User: The target is a HigA family addiction module antitoxin from an unclassified Caballeronia.

Target sequence: MQTHPARTPGTALKDLLEKNQLKQSEAAKKLEISEALLSLMIKDKARITTDMAVKIERVIGGSADQLVYPQLVADLAKAREAA

Starting binder: QSLRDIINGMEALNQPSESFKKAFKEAAKIYRKAAKRTKSKRRKARYLEAAERLEAIRKAKGKLTPAEREYLFEAEGGDPDELKDALADAGLPQ

Backbone model:
């Protein structure tokens, strides 16, 4: 039985593309970014900045909040550990 | 910890072209060494994840535009506290 993985910015972005029936190549073209950068973001190998999240929301749809919220939670957890 | 090493790492990450590739490679090495030395399972996991991100970005370098390299440099190179912790855990000069 597979447990549900934690939602990440990459999985949220992948789900958004699937809901909009967009291939990564099509989404990259609409966003005016390389497929390489989009792939890195979907795989959680590159962070999605707030500016990028708003661009995704404007161009493709969905909610920028849903893309950046998991990263904010992770960033806050790390900051609390440092304090 | 090594403020000098953090500054040198950030300066290397600010250099364009082939220095981008070298900077991400060296940062990934630091994280991997820190992961091998730390006794904390949580820190080990974070360091390995950081190394994997930096290695993936390094491998993608030629497929990225200059603007996208700047984006990644700013987005990934801006956590000096984690790199500082990694340098300390790796036993590298501070």
């Amino acid at each position: 039985m597979q447990t549900h993985p934690a939602r990440t910015p990459g999985t949220a972005l992948k789900d958004l593309l699937e809901k909009n029936q967009l291939k990564q190549s099509e989404a990259a073209k609409k966003l005016e970014i390389s497929e390489a950068l989009l792939s890195l973001m979907i795989k959680d190998k590159a962070r999605i900045t707030t500016d990028m999240a708003v661009k995704i929301e404007r161009v493709i749809g969905g909610s920028a909040d849903q893309l950046v919220y998991p990263q904010l939670v992770a960033d806050l957890a790390k900051a609390r550990e440092a304090a | 910890q090594s403020l000098r090493d953090i500054i040198n790492g950030m300066e290397a990450l600010n250099q364009p072209s082939e220095s981008f590739k070298k900077a991400f490679k060296e940062a990934a090495k630091i994280y991997r060494k820190a992961a091998k030395r730390t006794k904390s399972k949580r820190r080990k996991a974070r360091y390995l994840e950081a190394a994997e991100r930096l290695e993936a970005i390094r491998k993608a370098k030629g497929k990225l535009t200059p603007a996208e390299r700047e984006y990644l440099f700013e987005a990934e190179g801006g956590d000096p506290d984690e790199l500082k912790d990694a340098l300390a855990d790796a036993g590298l000069p501070q």

Advisor: All structures and effects on binding here are computed estimates, not measurements.

User: Binder Glu74, in helix 4, has no steady target contact. Evaluate the effect of Glu74 to Ser on affinity.

Advisor: Predicted affinity drops sharply, and no reliable complex emerges. Contacts don't explain this, though serine may support the helix less well.

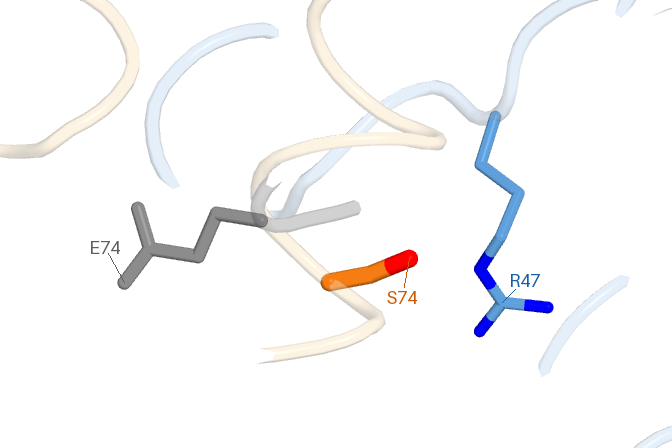
Glu74 to Ser near target Arg47, with the old side chain gray, the new orange and target residues blue. The close-ups each come from a single predicted structure, whose polar contacts are dashed; the description keeps to bonds found in a majority of the models.

User: In helix 3, Arg53 packs against target Lys45. Does Arg53 to Glu impair binding?

Advisor: Yes, predicted binding is severely impaired, with no dependable pose. An acid might seem to suit lysine, but arginine's long side chain may matter more than matching charges.

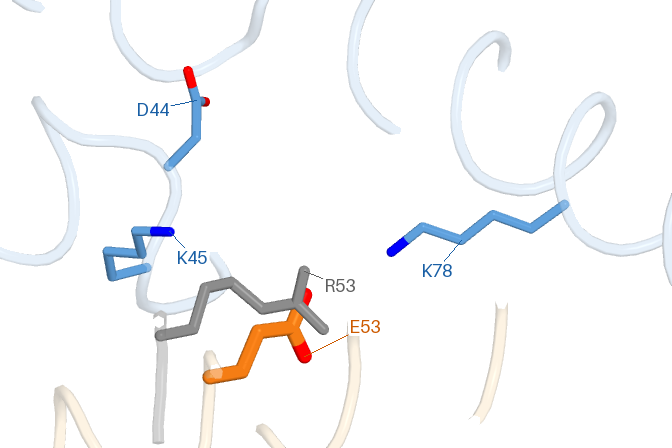
Arg53 to Glu, with target Asp44, Lys45 and Lys78.

User: Ala56, a turn along, also rests on target Lys45. Does the Ala56 to Leu variant bind less or more avidly than the parent?

Advisor: Far less avidly, by prediction. The binder finds no convincing placement, probably because leucine crowds a close fit.

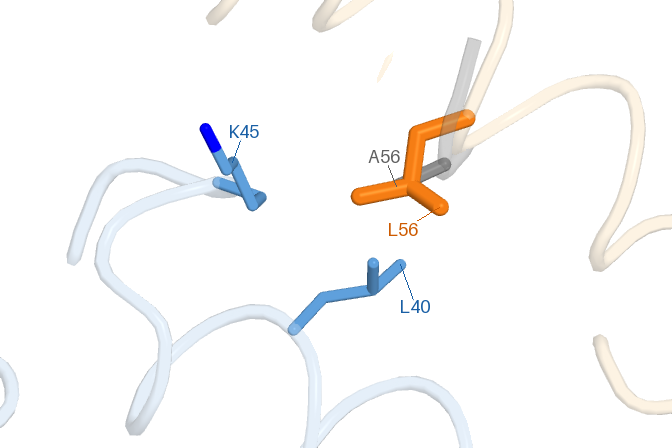
Ala56 to Leu, with target Leu40 and Lys45.

User: Lys21 in helix 2 and Leu54 in helix 3 lack steady target contacts, while Ala75 in helix 4 grazes target Arg47 and Thr49. What do Lys21 to Arg, Leu54 to His and Ala75 to Gln do together?

Advisor: Predicted affinity increases, and this becomes the parent. Gln75 packs on Arg47 and hydrogen-bonds to its backbone, while binder Glu76 loses its bond there. Arg21 and His54 stay off the target. Glutamine's amide may suit that loop backbone, but the step isolates no single mutation.

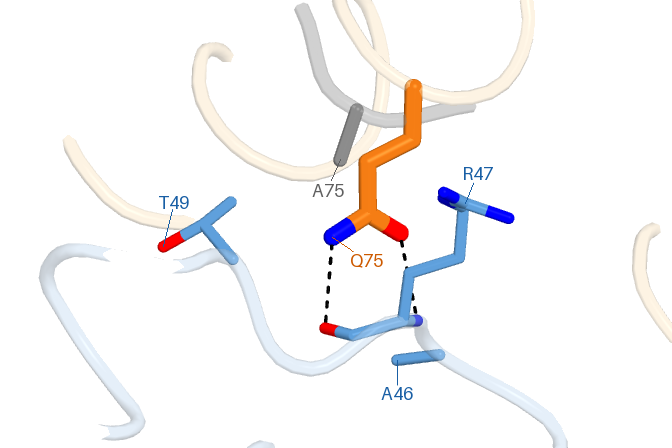
Ala75 to Gln, with target Ala46, Arg47 and Thr49.

User: Gly9, in helix 1, has no lasting target contact. Does Gly9 to Ala impair binding?

Advisor: No, predicted binding is left intact, and the parent stays. Alanine doesn't engage the target either, which likely explains the indifference.

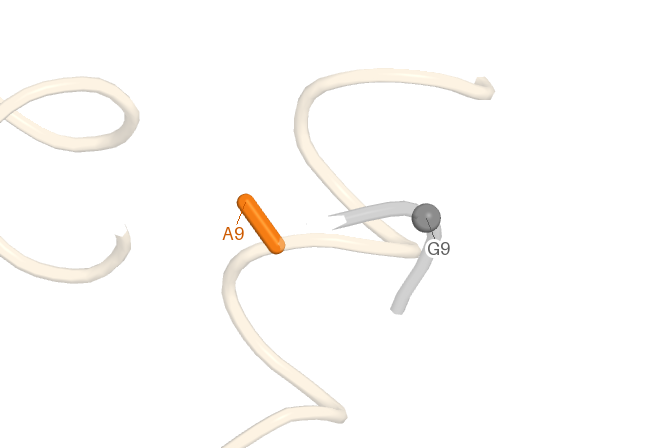
Gly9 to Ala, with no target residue close enough to draw.

User: Ile57, in helix 3, packs against target Leu40. Is Ile57 to Phe a less or more avid binder?

Advisor: Much less avid, as modelled. Phe57 holds no steady target contact, suggesting that a rigid ring cannot fit where the branched side chain meets Leu40.

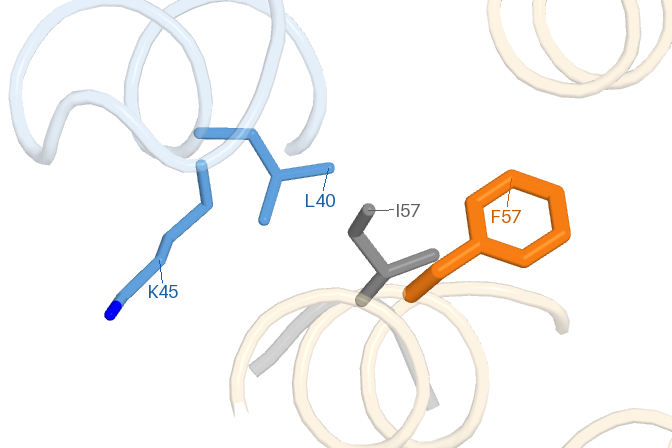
Ile57 to Phe, with target Leu40 and Lys45.

User: Arg53 still lies against target Lys45. Evaluate Arg53 to Asp.

Advisor: Predicted affinity decreases steeply, even though Asp53 forms a salt bridge with Lys45 and binder Leu72 gains packing on target Leu40. As with glutamate, opposite charge apparently cannot replace what arginine provides.

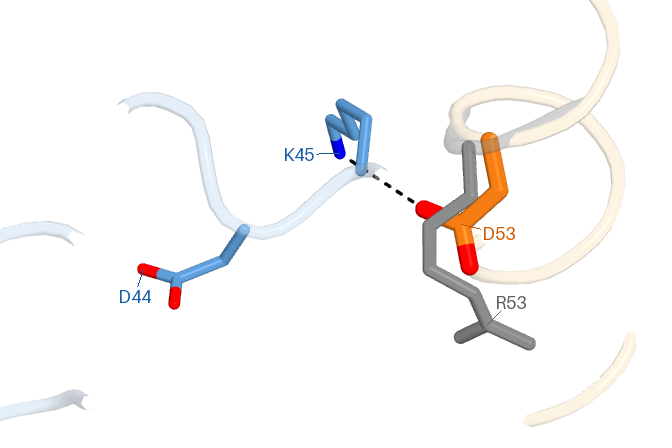
Arg53 to Asp, with target Asp44 and Lys45.

User: Besides Arg53 on target Lys45, the binder's loop residue Leu64 covers target Ala36 and Leu37, and Glu82 in helix 5 pairs with target Lys78. Do Arg53 to Asn, Leu64 to Pro and Glu82 to Gln together impair binding?

Advisor: Yes, heavily, in the prediction, and no trustworthy pose remains. The step removes a long side chain, a hydrophobic cover and a negative charge, any of which could be responsible.

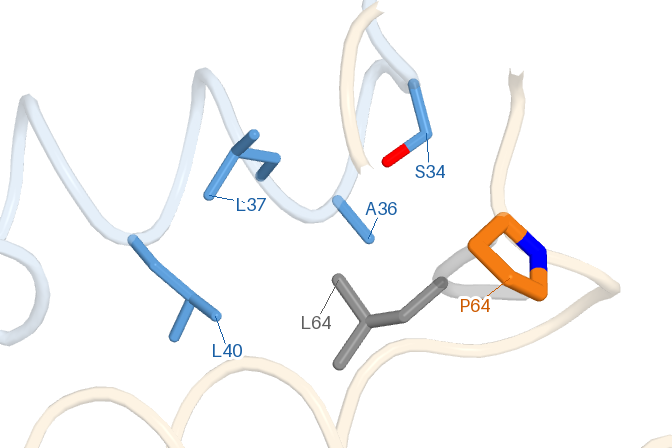
Leu64 to Pro, with target Ser34, Ala36, Leu37 and Leu40.

User: Gly77, in helix 4, makes no steady target contact. Does Gly77 to Leu bind less or more avidly?

Advisor: More avidly, by prediction, so it is carried forward. Leu77 also stays off the target, so any benefit is presumably indirect, perhaps a firmer helix without the flexible glycine.

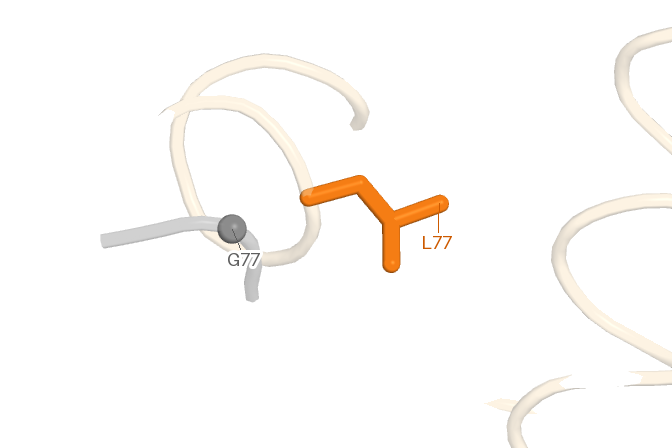
Gly77 to Leu, with no target residue close enough to draw.

User: Arg53 and Ala56 flank target Lys45, and Leu72 in helix 4 packs on target Leu37 and Ala46. Evaluate Arg53 to Ile, Ala56 to Gly and Leu72 to Ala together.

Advisor: Predicted affinity plunges, with no credible complex. All three side chains shorten, plausibly hollowing out the interface, though their shares of the loss are unknown.

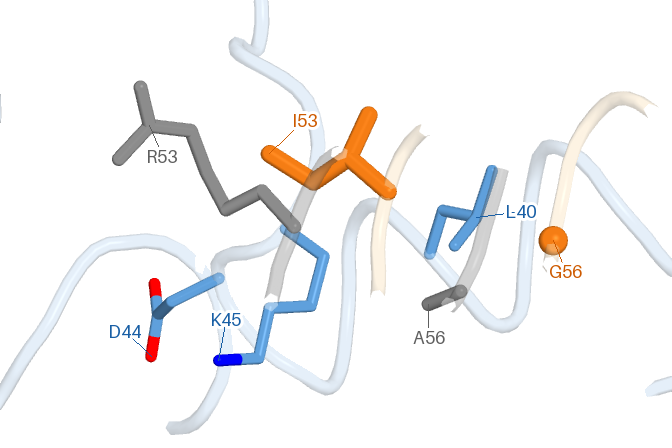
Arg53 to Ile and Ala56 to Gly, with target Leu40, Asp44 and Lys45.

User: Lys61, in helix 3, has no steady hold on the target. Does Lys61 to Ser impair binding?

Advisor: No, it improves predicted binding and gives the new parent. Ser61 makes no steady contact itself, but binder Ala60 now packs on target Leu40, and binder Tyr71 gains a hydrogen bond to target Thr49. The binder may be settling into a closer fit.

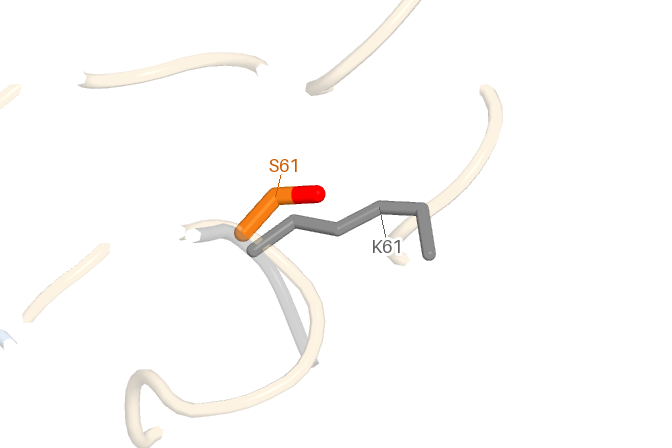
Lys61 to Ser, with no target residue close enough to draw.

User: Glu68, in helix 4, hydrogen-bonds to the side chain and backbone of target Ser34, and packs against Ser34 and Leu37. Does Glu68 to Pro bind less or more avidly?

Advisor: Far less avidly, the prediction says, with no reliable pose. Proline lacks the carboxylate for those bonds and may also distort the helix.

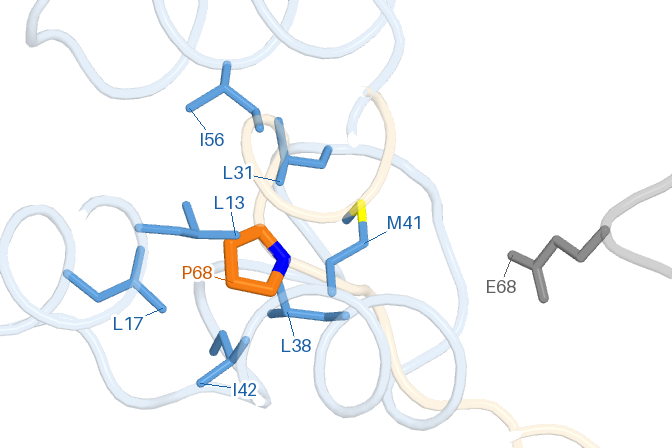
Glu68 to Pro laid onto the parent's pose, with target residues including Leu31, Leu38 and Met41.

User: In helix 3, Arg46 packs on target Lys78 and forms a salt bridge with target Glu81, while Ala60 touches Leu40. Glu68 holds Ser34. Evaluate Arg46 to Gln, Ala60 to Gly and Glu68 to Asp together.

Advisor: Predicted affinity decreases. Gln46 only brushes Lys78 and Glu81, and Gly60 leaves Leu40, just grazing Ala36. Asp68 keeps both bonds to Ser34 but stops packing on it. Binder Tyr71 loses a bond to Thr49, though it gains packing on target Met52, as Gln75 does on Thr49. The lost salt bridge and thinner packing are plausible causes, but neither is isolated.

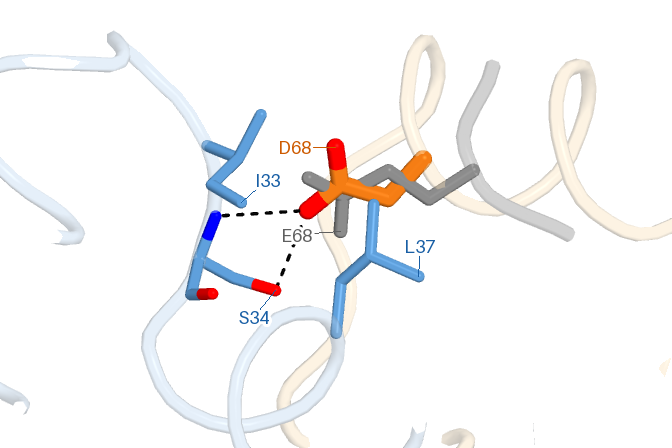
Glu68 to Asp, with target Ile33, Ser34 and Leu37.

User: The parent's Glu68 bonds to target Ser34 and lies against Leu37. Does Glu68 to Ile impair binding?

Advisor: Yes, predicted binding is badly impaired, and the pose becomes uncertain. Isoleucine could pack against leucine but cannot accept hydrogen bonds with its side chain. Together with proline, this suggests the polar grip on Ser34 matters.

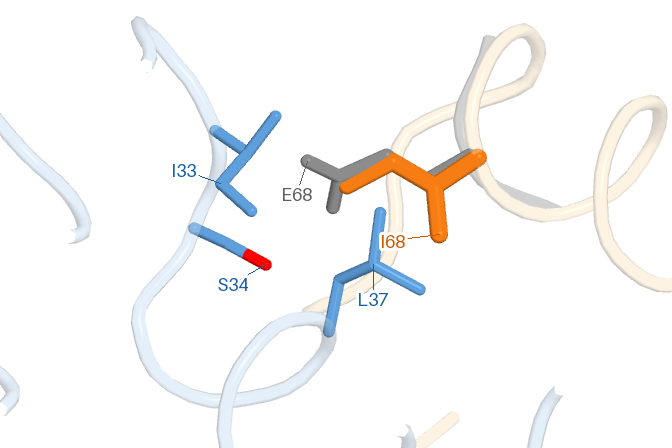
Glu68 to Ile, with target Ile33, Ser34 and Leu37.

User: Tyr71, in helix 4, packs on target Leu37 and Thr49, and hydrogen-bonds to Thr49 and the backbones of Arg47 and Thr49. Does Tyr71 to Ser bind less or more avidly?

Advisor: About equally avidly, by prediction, and the parent stays. Yet Ser71 has no steady target contact, and binder Gln75 loses its bond to the Arg47 backbone. The contacts don't explain this tolerance.

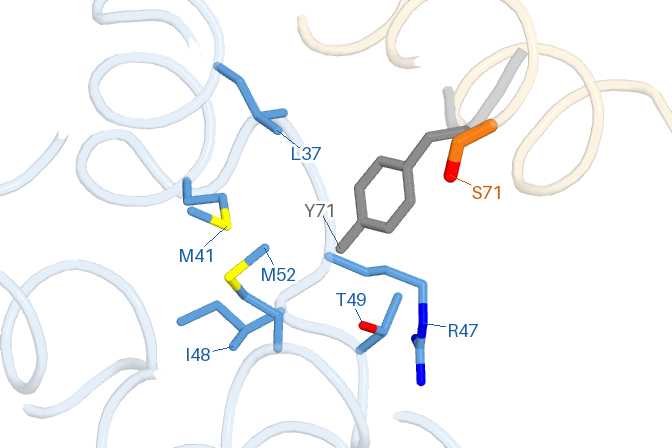
Tyr71 to Ser, with target Leu37, Arg47, Thr49 and Met52.

User: In helix 3, Glu52 forms a salt bridge with target Lys45, which Ala56 also touches. Gln75 packs on and bonds to target Arg47. Evaluate Glu52 to Asp, Ala56 to Ser and Gln75 to Ser together.

Advisor: There is no discernible effect on predicted affinity, so the parent is kept. Asp52 retains the salt bridge and Ser56 the packing. Ser75 only skims Arg47 and Thr49, but binder Glu76 takes over the packing and backbone bond at Arg47, which may compensate. Tyr71 trades a bond to Thr49 for packing on Met52.

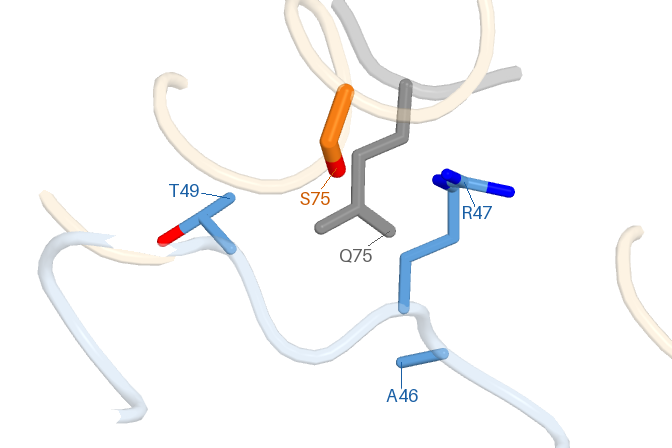
Gln75 to Ser, with target Ala46, Arg47 and Thr49.

User: Which design is best overall, and what does this target want?

Advisor: The best carries Lys21 to Arg, Leu54 to His, Lys61 to Ser, Ala75 to Gln and Gly77 to Leu. It is predicted to bind far better than the start, with a confidently modelled interface.

Final binder: QSLRDIINGMEALNQPSESFRKAFKEAAKIYRKAAKRTKSKRRKARYLEAAERHEAIRKASGKLTPAEREYLFEQELGDPDELKDALADAGLPQ

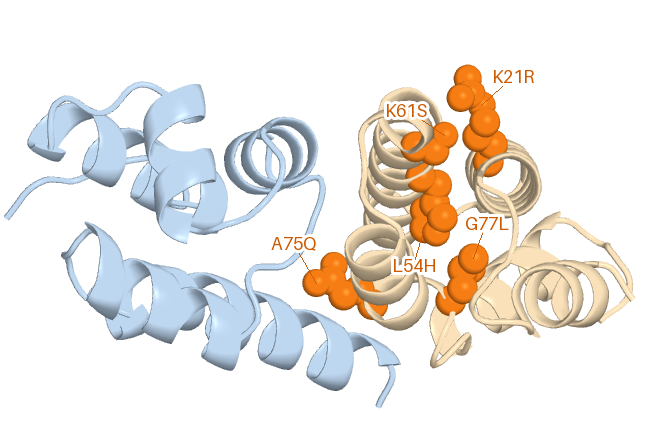
The final complex, with the target pale blue, the binder pale orange and mutated side chains as orange spheres.

The predictions favor an interface carried mainly by binder helices 3 and 4. Around target Lys45, they favor arginine at binder position 53, a small residue at 56 and an acid at 52. Target Ser34 appears to need a hydrogen-bond acceptor such as Glu68, while Gln75 or Glu76 can reach the Arg47 backbone.

Binder Ile57, Ala60, Leu64 and Leu72 cover the target's hydrophobic patch of Ala36, Leu37, Leu40 and Ala46. Binder Arg42 and Arg46 pair with target Glu81, and binder Glu82 with target Lys78. Of these, only Ile57 is tested alone. Tyr71 looks replaceable despite its contacts, whereas Ser61 and Leu77 help without steadily touching the target.

The predictions disfavor acids at 53, leucine at 56, phenylalanine at 57, proline or isoleucine at 68, and serine in place of Glu74.